The target is a peptidase A2 domain-containing protein from Haemonchus contortus.

Target sequence: MKLSGKGSEESDLIGERLTISLKVLGEQCQALVDTGSMISIVPVELLAKAQDKGVDLDSLSMIPKAKLKPVYDASDRRMDFLAAVYLEVELKDGCNQEVAFHISPRKEGEVIVGMNALSKLGIKMIIGKDPREENGKGARLERENKVMVAE

Starting binder sequence: NKEAEKKIEKLYQKAKSSNSLLGKLELMAEVMDLFKENGLDEEYKETIEELFDNLDKFIEKKKKKKKEDDDDQ

Backbone model:
Amino acid sequence: MKLSGKGSEESDLIGERLTISLKVLGEQCQALVDTGSMISIVPVELLAKAQDKGVDLDSLSMIPKAKLKPVYDASDRRMDFLAAVYLEVELKDGCNQEVAFHISPRKEGEVIVGMNALSKLGIKMIIGKDPREENGKGARLERENKVMVAE
Amino acid sequence: NKEAEKKIEKLYQKAKSSNSLLGKLELMAEVMDLFKENGLDEEYKETIEELFDNLDKFIEKKKKKKKEDDDDQ
């Protein structure tokens, strides 16, 4: 639903989702950027799609569950992961970096890129200042060499 | 309870016998859903841990084979 007047209360309460387009396991996807997460997450369904396209999952560098530290969501509930895996992540500009992902058992989960991924991908958050407030609320993602990531 | 044990045993055997990483991952996801849906995750905690141990050992076995430490059989 679109807000009709300027500065409505709904606009003040809910910000926009920040996503980037990236390629993982040969699959183009829109990944949610979550600067409040120390980890990145991939749903097991993405691995299934990759295998259907002929990717050899046995060639991936997997991290067994026993080596994973507990991870908690914002409500202090323990999140469940199957394992973790290092995956090559490719951006539109051809940047290709290896990023560790926790593997989620949820079938309809999104790819989430957290702080571990943003640093490796050279993605910087640019924080703008809203003139009506002391601290800026606007953020844009920027690649180090002027290649724009979708917003 | 007997029905839950039968489902768990069936999934346990399928997960152990799978020779594919994806197969084990997907079966483990199904197990997690099954136990949560039925409130059995605490009662069968040791079985769930055994399945994760099986998955972890499968992962480690693949790593060792990839490092070529198994050229002498």

Every structure and effect described here comes from a prediction model, and real binding may differ.

## Step 1: Leucine 22 and company

We begin with L22M+E26I+M32Q+L55R. The binder's Leu22 nestles among target Leu47, Ala48, Gln51 and Leu57, and its Met32 rests on Asp80 and Pro105. Glu26 and Leu55 only graze the target.

With these substitutions, predicted affinity falls sharply. The model finds no convincing placement for the binder, so we have no new contacts to read. Trading greasy side chains for polar ones at 32 and 55 may contribute.

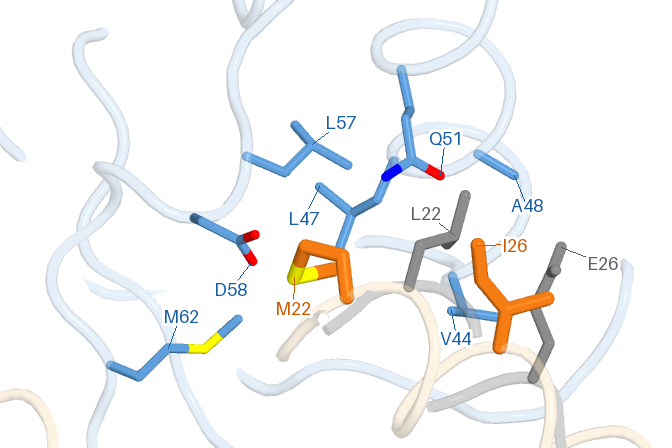
L22M and E26I near target Leu47, Ala48, Gln51 and Leu57, with old side chains gray, new ones orange and target residues blue. Throughout, dashed lines are the polar contacts of just the one model drawn; the text follows the consensus of the predictions, so the two can differ.

## Step 2: Methionine 32

Next comes N1S+M32L+E49D+L55I. Of these binder residues, only Met32 has real contacts, with target Asp80 and Pro105. Leu55 brushes target Leu82.

According to the prediction, the binder now holds the target better, and this becomes the parent sequence. Leu32 keeps Pro105 and leaves Asp80, while the other new residues make no lasting contact. A less flexible hydrocarbon side chain may suit the proline ring, though we cannot give it the credit alone.

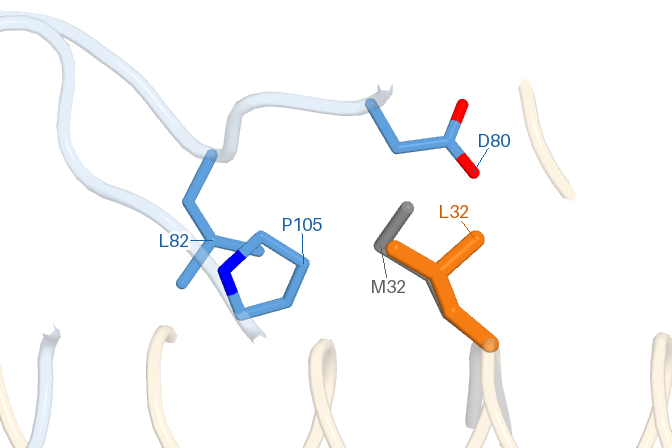
M32L beside target Asp80, Leu82 and Pro105.

## Step 3: Charges along the face

Now take L22M+E26K+K36E+D56Y. Binder Leu22 sits in its pocket, Glu26 skims target Val44 and Ala48, and Lys36 forms a salt bridge with Asp80. Binder Asp56 lies against Pro64 and Lys65 and hydrogen-bonds to the backbone of Lys65 and Ala66.

This variant's predicted affinity is far below the parent's, and the binder shifts position. Met22 retains the pocket contacts, and Glu36 pairs with target Arg106. Tyr56 bonds to the backbone of target Ile63 in place of the aspartate's partners, so losing that anchor may explain the shift.

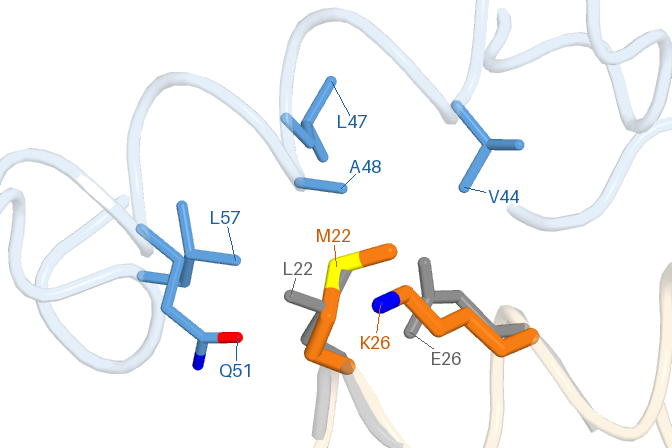
L22M and E26K by target Val44, Leu47, Ala48, Gln51 and Leu57.

## Step 4: An acid at 52

Consider S1N+V31I+K36E+F52D. Binder Ser1 and Val31 have no steady partners, Lys36 pairs with target Asp80, and Phe52 leans on Lys65 and Leu82.

Given these changes, affinity will probably stay about where it is, and we keep the parent. Glu36 has no partner. Asp52 gives up Leu82 but forms a salt bridge with Lys65, so the new ion pair may offset the losses.

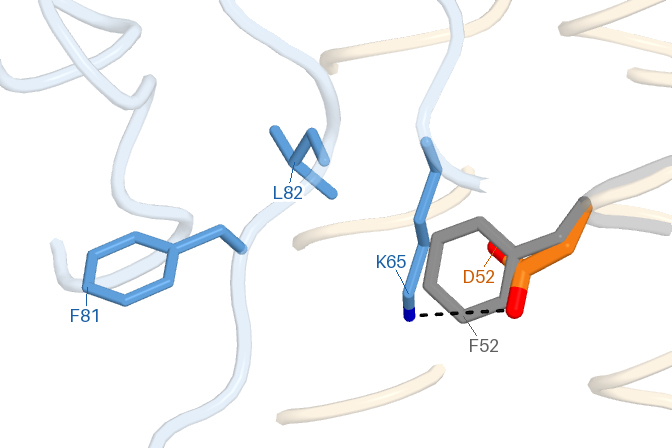
F52D with target Lys65, Phe81 and Leu82.

## Step 5: Tyrosines at 22 and 62

Here we try L22Y+E26I+I59M+K62Y. Besides Leu22 in the pocket and Glu26 at its edge, this changes binder Ile59, which covers target Met62 and Pro64, and binder Lys62, which pairs with Asp58.

The model says the binder becomes much worse at holding the target. Tyr22 reaches target Met62 but loses Ala48 and Gln51. Ile26 settles on Val44 and Ala48, Met59 keeps the old contacts, and Tyr62 offers Asp58 a hydrogen bond in place of a salt bridge. Poorer pocket fit and lost charge pairing are both plausible causes.

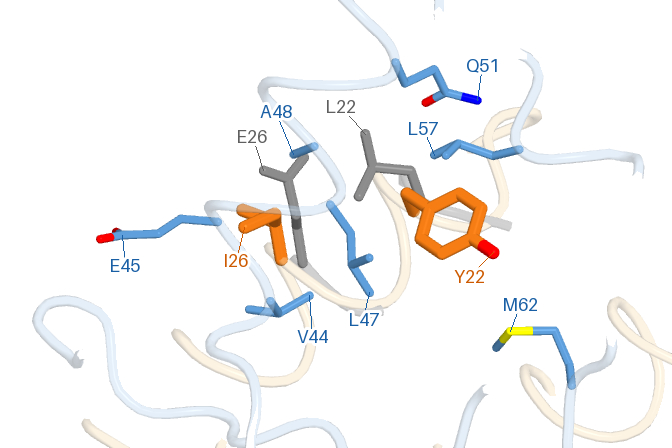
L22Y and E26I among target Val44, Leu47, Ala48, Leu57 and Met62.

## Step 6: A hydroxyl at 52

We turn to K2S+E37K+F52Y. Binder Lys2 and Glu37 make no steady contact, while Phe52 lies on target Lys65 and Leu82.

Predicted affinity is higher than the parent's, so we carry all these substitutions forward. Tyr52 stays on Lys65, leaves Leu82 and hydrogen-bonds to the backbone of target Phe81. Tyrosine can lie along a lysine's hydrocarbon stem while its hydroxyl reaches a polar partner. That is the likeliest explanation, although Ser2 and Lys37, still without contacts, could help indirectly.

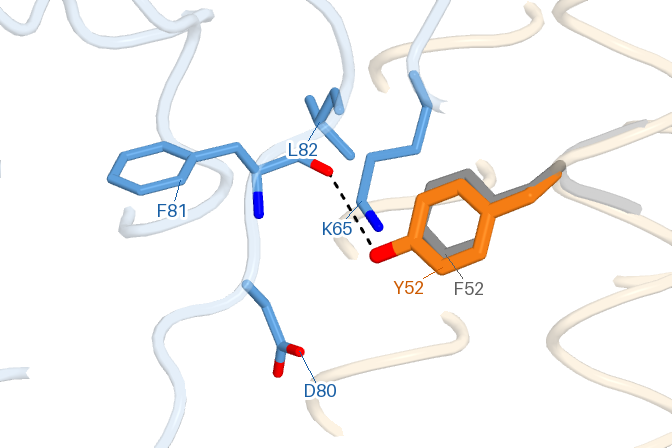
F52Y next to target Lys65, Asp80, Phe81 and Leu82.

## Step 7: Longer side chains

In L21K+L32W+D56E, we replace binder Leu21, on target Met62, and Leu32, on Pro105. We also lengthen Asp56, which grips the backbone of target Lys65 and Ala66.

In that event, affinity will probably drop steeply. Lys21 adds hydrogen bonds to target Asp58 and Leu60, and Trp32 adds one to Asp80. But Glu56 loses Ala66, binder Tyr52 loses Phe81, and Ile59 comes off target Met62. The new bonds apparently cannot make up for the disturbed ones.

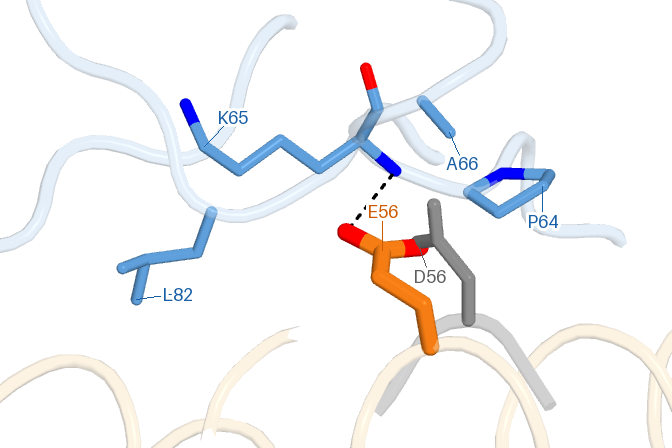
D56E alongside target Pro64, Lys65, Ala66 and Leu82.

## Step 8: Amides and branched side chains

Next is E26N+L32I+Y52N+I59V. Binder Glu26 grazes target Val44 and Ala48, Leu32 meets Pro105, Tyr52 engages Lys65 and Phe81, and Ile59 covers Met62 and Pro64.

By the prediction, the binder's hold is far weaker, and no reliable bound arrangement emerges. Asn52 has neither tyrosine's reach nor aspartate's charge, and Val59 offers less surface, so several supports may weaken together.

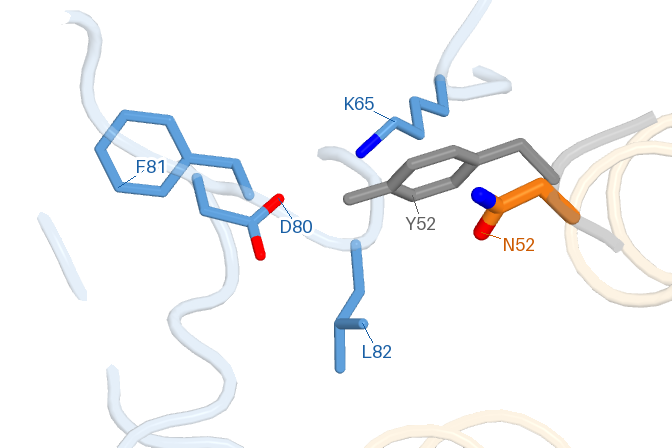
Y52N shown with target Lys65, Asp80, Phe81 and Leu82.

## Step 9: Basic side chains

Now for M28K+K45R+K66R. Binder Met28 rests on target Leu82, Lys45 has no steady partner, and Lys66 just reaches Ser59.

This variant has lower predicted affinity than the parent. Lys28 still touches Leu82 and bonds to its backbone. Arg45 pairs with target Asp80 but approaches the like-charged Arg78. Meanwhile, binder Tyr52 and Asp56 lose their bonds to Phe81 and Ala66, which may account for the decline.

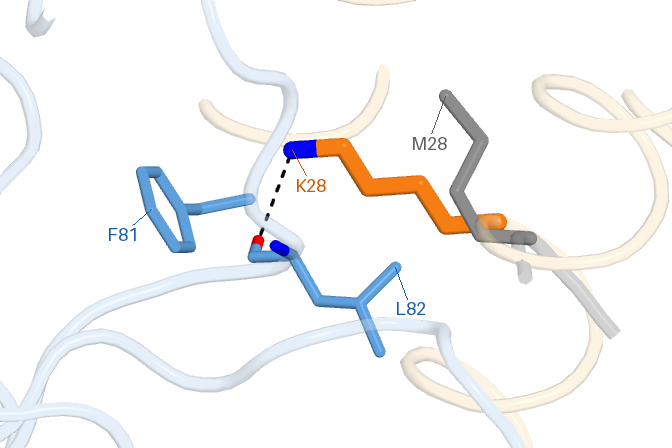
M28K against target Phe81 and Leu82.

## Step 10: Positions 23, 28 and 48

With G23V+M28K+I48L, we again replace the binder methionine on target Leu82. Binder Gly23 and Ile48 have no regular target contact.

After these substitutions, affinity is expected to decrease greatly. Lys28 remains on Leu82, this time without the hydrogen bond, and the contacts otherwise explain little. A charge beside a greasy leucine may be costly, and the other changes might disturb the binder's own packing.

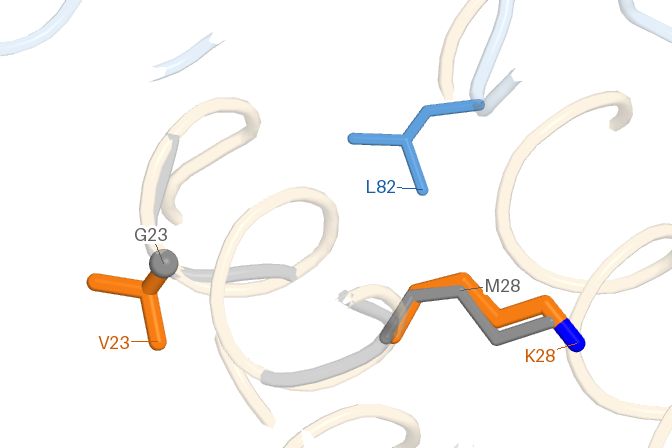
M28K and G23V, with target Leu82.

## Step 11: Alanine, asparagine and lysine

Take L22A+D56N+E60K. Binder Leu22 fills the pocket by target Leu47 and Leu57, Asp56 holds the backbone of Lys65 and Ala66, and Glu60 touches Pro64.

The prediction makes this binder much worse at holding on. Ala22 reaches only Gln51, Asn56 keeps only Pro64, and Lys60 loses contact. Alanine probably leaves the pocket underfilled, while asparagine lacks the charge that makes aspartate a good acceptor for backbone NH groups.

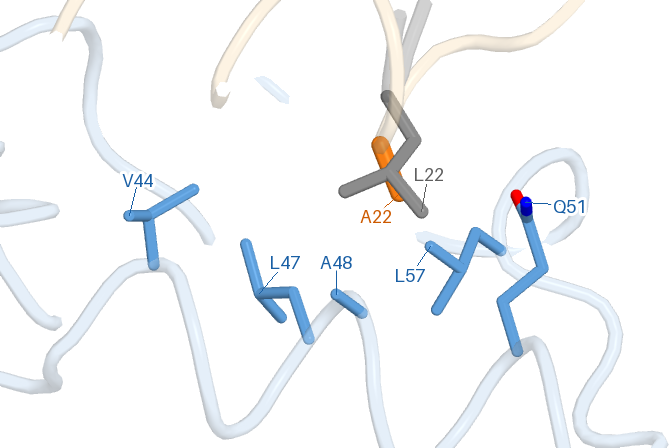
L22A facing target Val44, Leu47, Ala48, Gln51 and Leu57.

## Step 12: Glycine and tryptophan

We move to A29G+L32I+K36M+Y52W. Binder Ala29 and Leu32 share target Pro105, Lys36 pairs with Asp80, and Tyr52 contacts Lys65 and Phe81.

Compared with the parent, predicted affinity is much lower. Gly29 and Ile32 merely skim the target, and Met36 loses the salt bridge. Trp52 lies on Lys65 and Asp80 without bonding to Phe81. Uncovering Pro105 probably matters, and glycine may also loosen the helix.

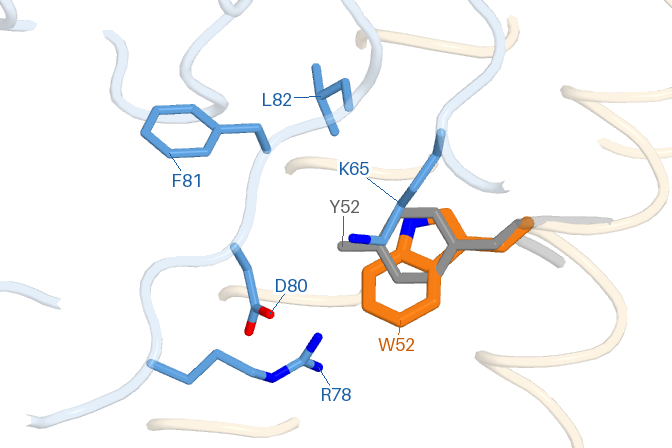
Y52W amid target Lys65, Arg78, Asp80, Phe81 and Leu82.

## Step 13: Bulk at 22 and 29

Consider L22Y+A29V+Y52M+K66N. Binder Leu22 occupies the pocket, Ala29 meets target Pro105, Tyr52 bonds to Phe81, and Lys66 brushes Ser59.

With this combination, affinity is likely to fall a long way. Tyr22 keeps all of leucine's partners and adds Val44, and Val29 reaches target Lys107. Yet Met52 no longer bonds to Phe81, binder Leu32 leaves Pro105, and Lys36 leaves Asp80. The extra bulk may lever that end of the helix away.

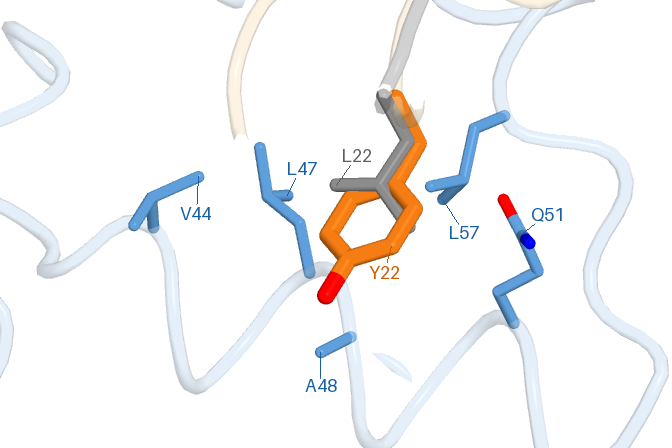
L22Y surrounded by target Val44, Leu47, Ala48, Gln51 and Leu57.

## Step 14: The greasy center

L22A+L25R+I59V changes binder Leu22 in the pocket, Leu25 on target Leu82, and Ile59 on Met62 and Pro64.

According to the model, the binder holds the target far less well, and its placement is uncertain. Shrinking hydrophobic side chains while putting a charge between them plausibly undermines the center of the interface.

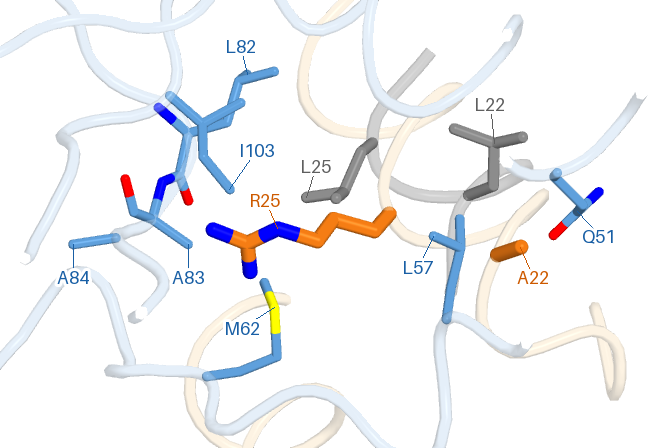
L22A and L25R laid onto the earlier design's pose, near target Leu57, Met62, Leu82 and Ile103.

## Step 15: A ring at 29

Here is E26D+A29Y+Y52E+K63Q. Binder Glu26 skims target Val44 and Ala48, Ala29 sits on Pro105, and Tyr52 meets Lys65 and Phe81. Binder Lys63 bonds to the backbone of target Met62, near the like-charged Lys67.

The variant falls far short of the parent in predicted affinity, with no trustworthy complex to inspect. Since an acid at 52 was tolerated in step 4, crowding by Tyr29 is a reasonable suspect.

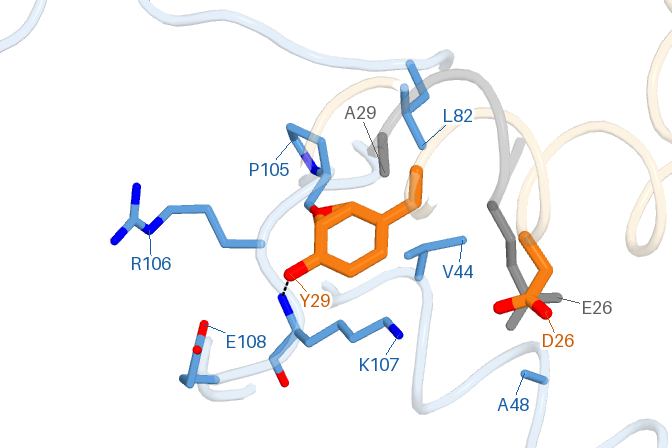
A29Y and E26D near target Val44, Ala48, Leu82 and Pro105.

## Step 16: Both contact helices

Now we try L22I+A29M+Y52K+I59S. On one binder helix, Leu22 fills the pocket and Ala29 meets target Pro105. On the other, Tyr52 lies along Lys65 and Ile59 covers Met62 and Pro64.

Here affinity will probably decrease sharply, and the model cannot settle on a binding position. Lys52 would face another positive charge, and Ser59 would strip away hydrophobic cover, though neither effect is isolated.

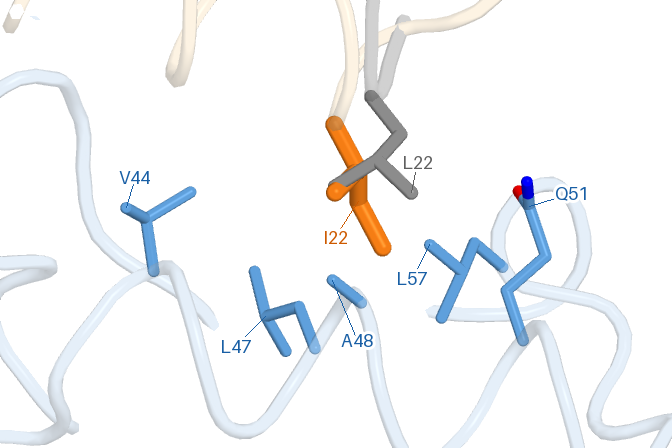
L22I laid onto the earlier design's pose, by target Leu47, Ala48, Gln51 and Leu57.

## Step 17: Around the target's Leu82

In L25Y+A29I+I59V+K63V, we replace binder Leu25 on target Leu82, Ala29 on Pro105, Ile59 on Met62 and Pro64, and Lys63 at the Met62 backbone.

The prediction is a much poorer hold on the target. Tyr25 gains Met62 and Ile29 gains Leu82, but Val59 loses Pro64 and Val63 makes no contact. Binder Met28, Leu32 and Tyr52 also lose Leu82, Pro105 and Phe81, respectively. The larger residues seem to displace their neighbors.

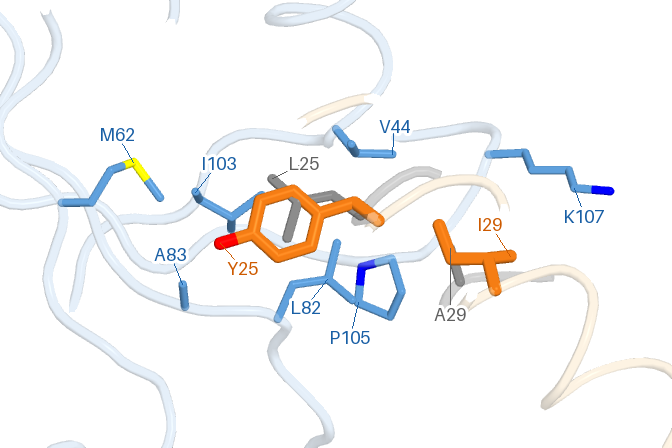
L25Y and A29I with target Met62, Leu82, Ile103 and Pro105.

## What this target wants

The best design is the one from step 6, carrying N1S+K2S+M32L+E37K+E49D+F52Y+L55I. Its modelled interface is confident, and it is predicted to bind far better than the starting binder.

Final sequence: SSEAEKKIEKLYQKAKSSNSLLGKLELMAEVLDLFKKNGLDEEYKETIDELYDNIDKFIEKKKKKKKEDDDDQ

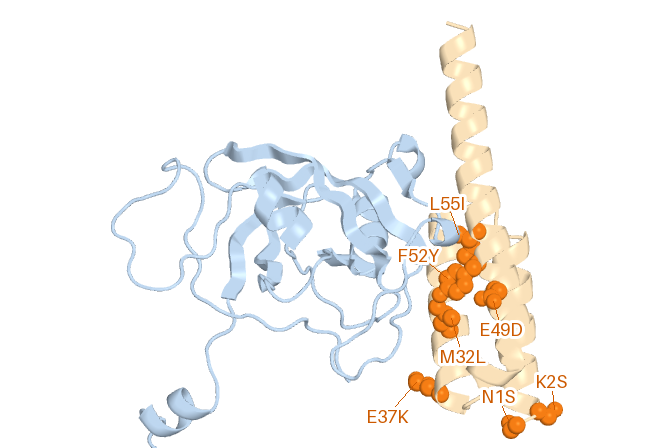
The final complex, with the target pale blue, the binder pale orange and side chains that differ from the start as orange spheres.

Because the substitutions came in groups, preferences at single positions are inferences. The predictions favor a closely fitted hydrophobic face on the binder: Leu22 in the pocket by target Leu47 and Leu57, Leu25 and Met28 on Leu82, Leu21 and Ile59 on Met62, and a small Ala29 beside Leu32 on Pro105.

Around that face, they favor polar groups with the reach to meet the target's backbone: Tyr52 to Phe81, Asp56 to Lys65 and Ala66, and Lys63 to Met62. Binder Lys36 and Lys62 complement target Asp80 and Asp58, although the Lys36 bridge could be lost without a predicted penalty when Asp52 paired with Lys65.

They argue against resizing binder positions 22, 29 and 59, putting charges at 25 or 28, and replacing Asp56. Above all, they disfavor extra bulk that gains a contact while pulling its neighbors off the target.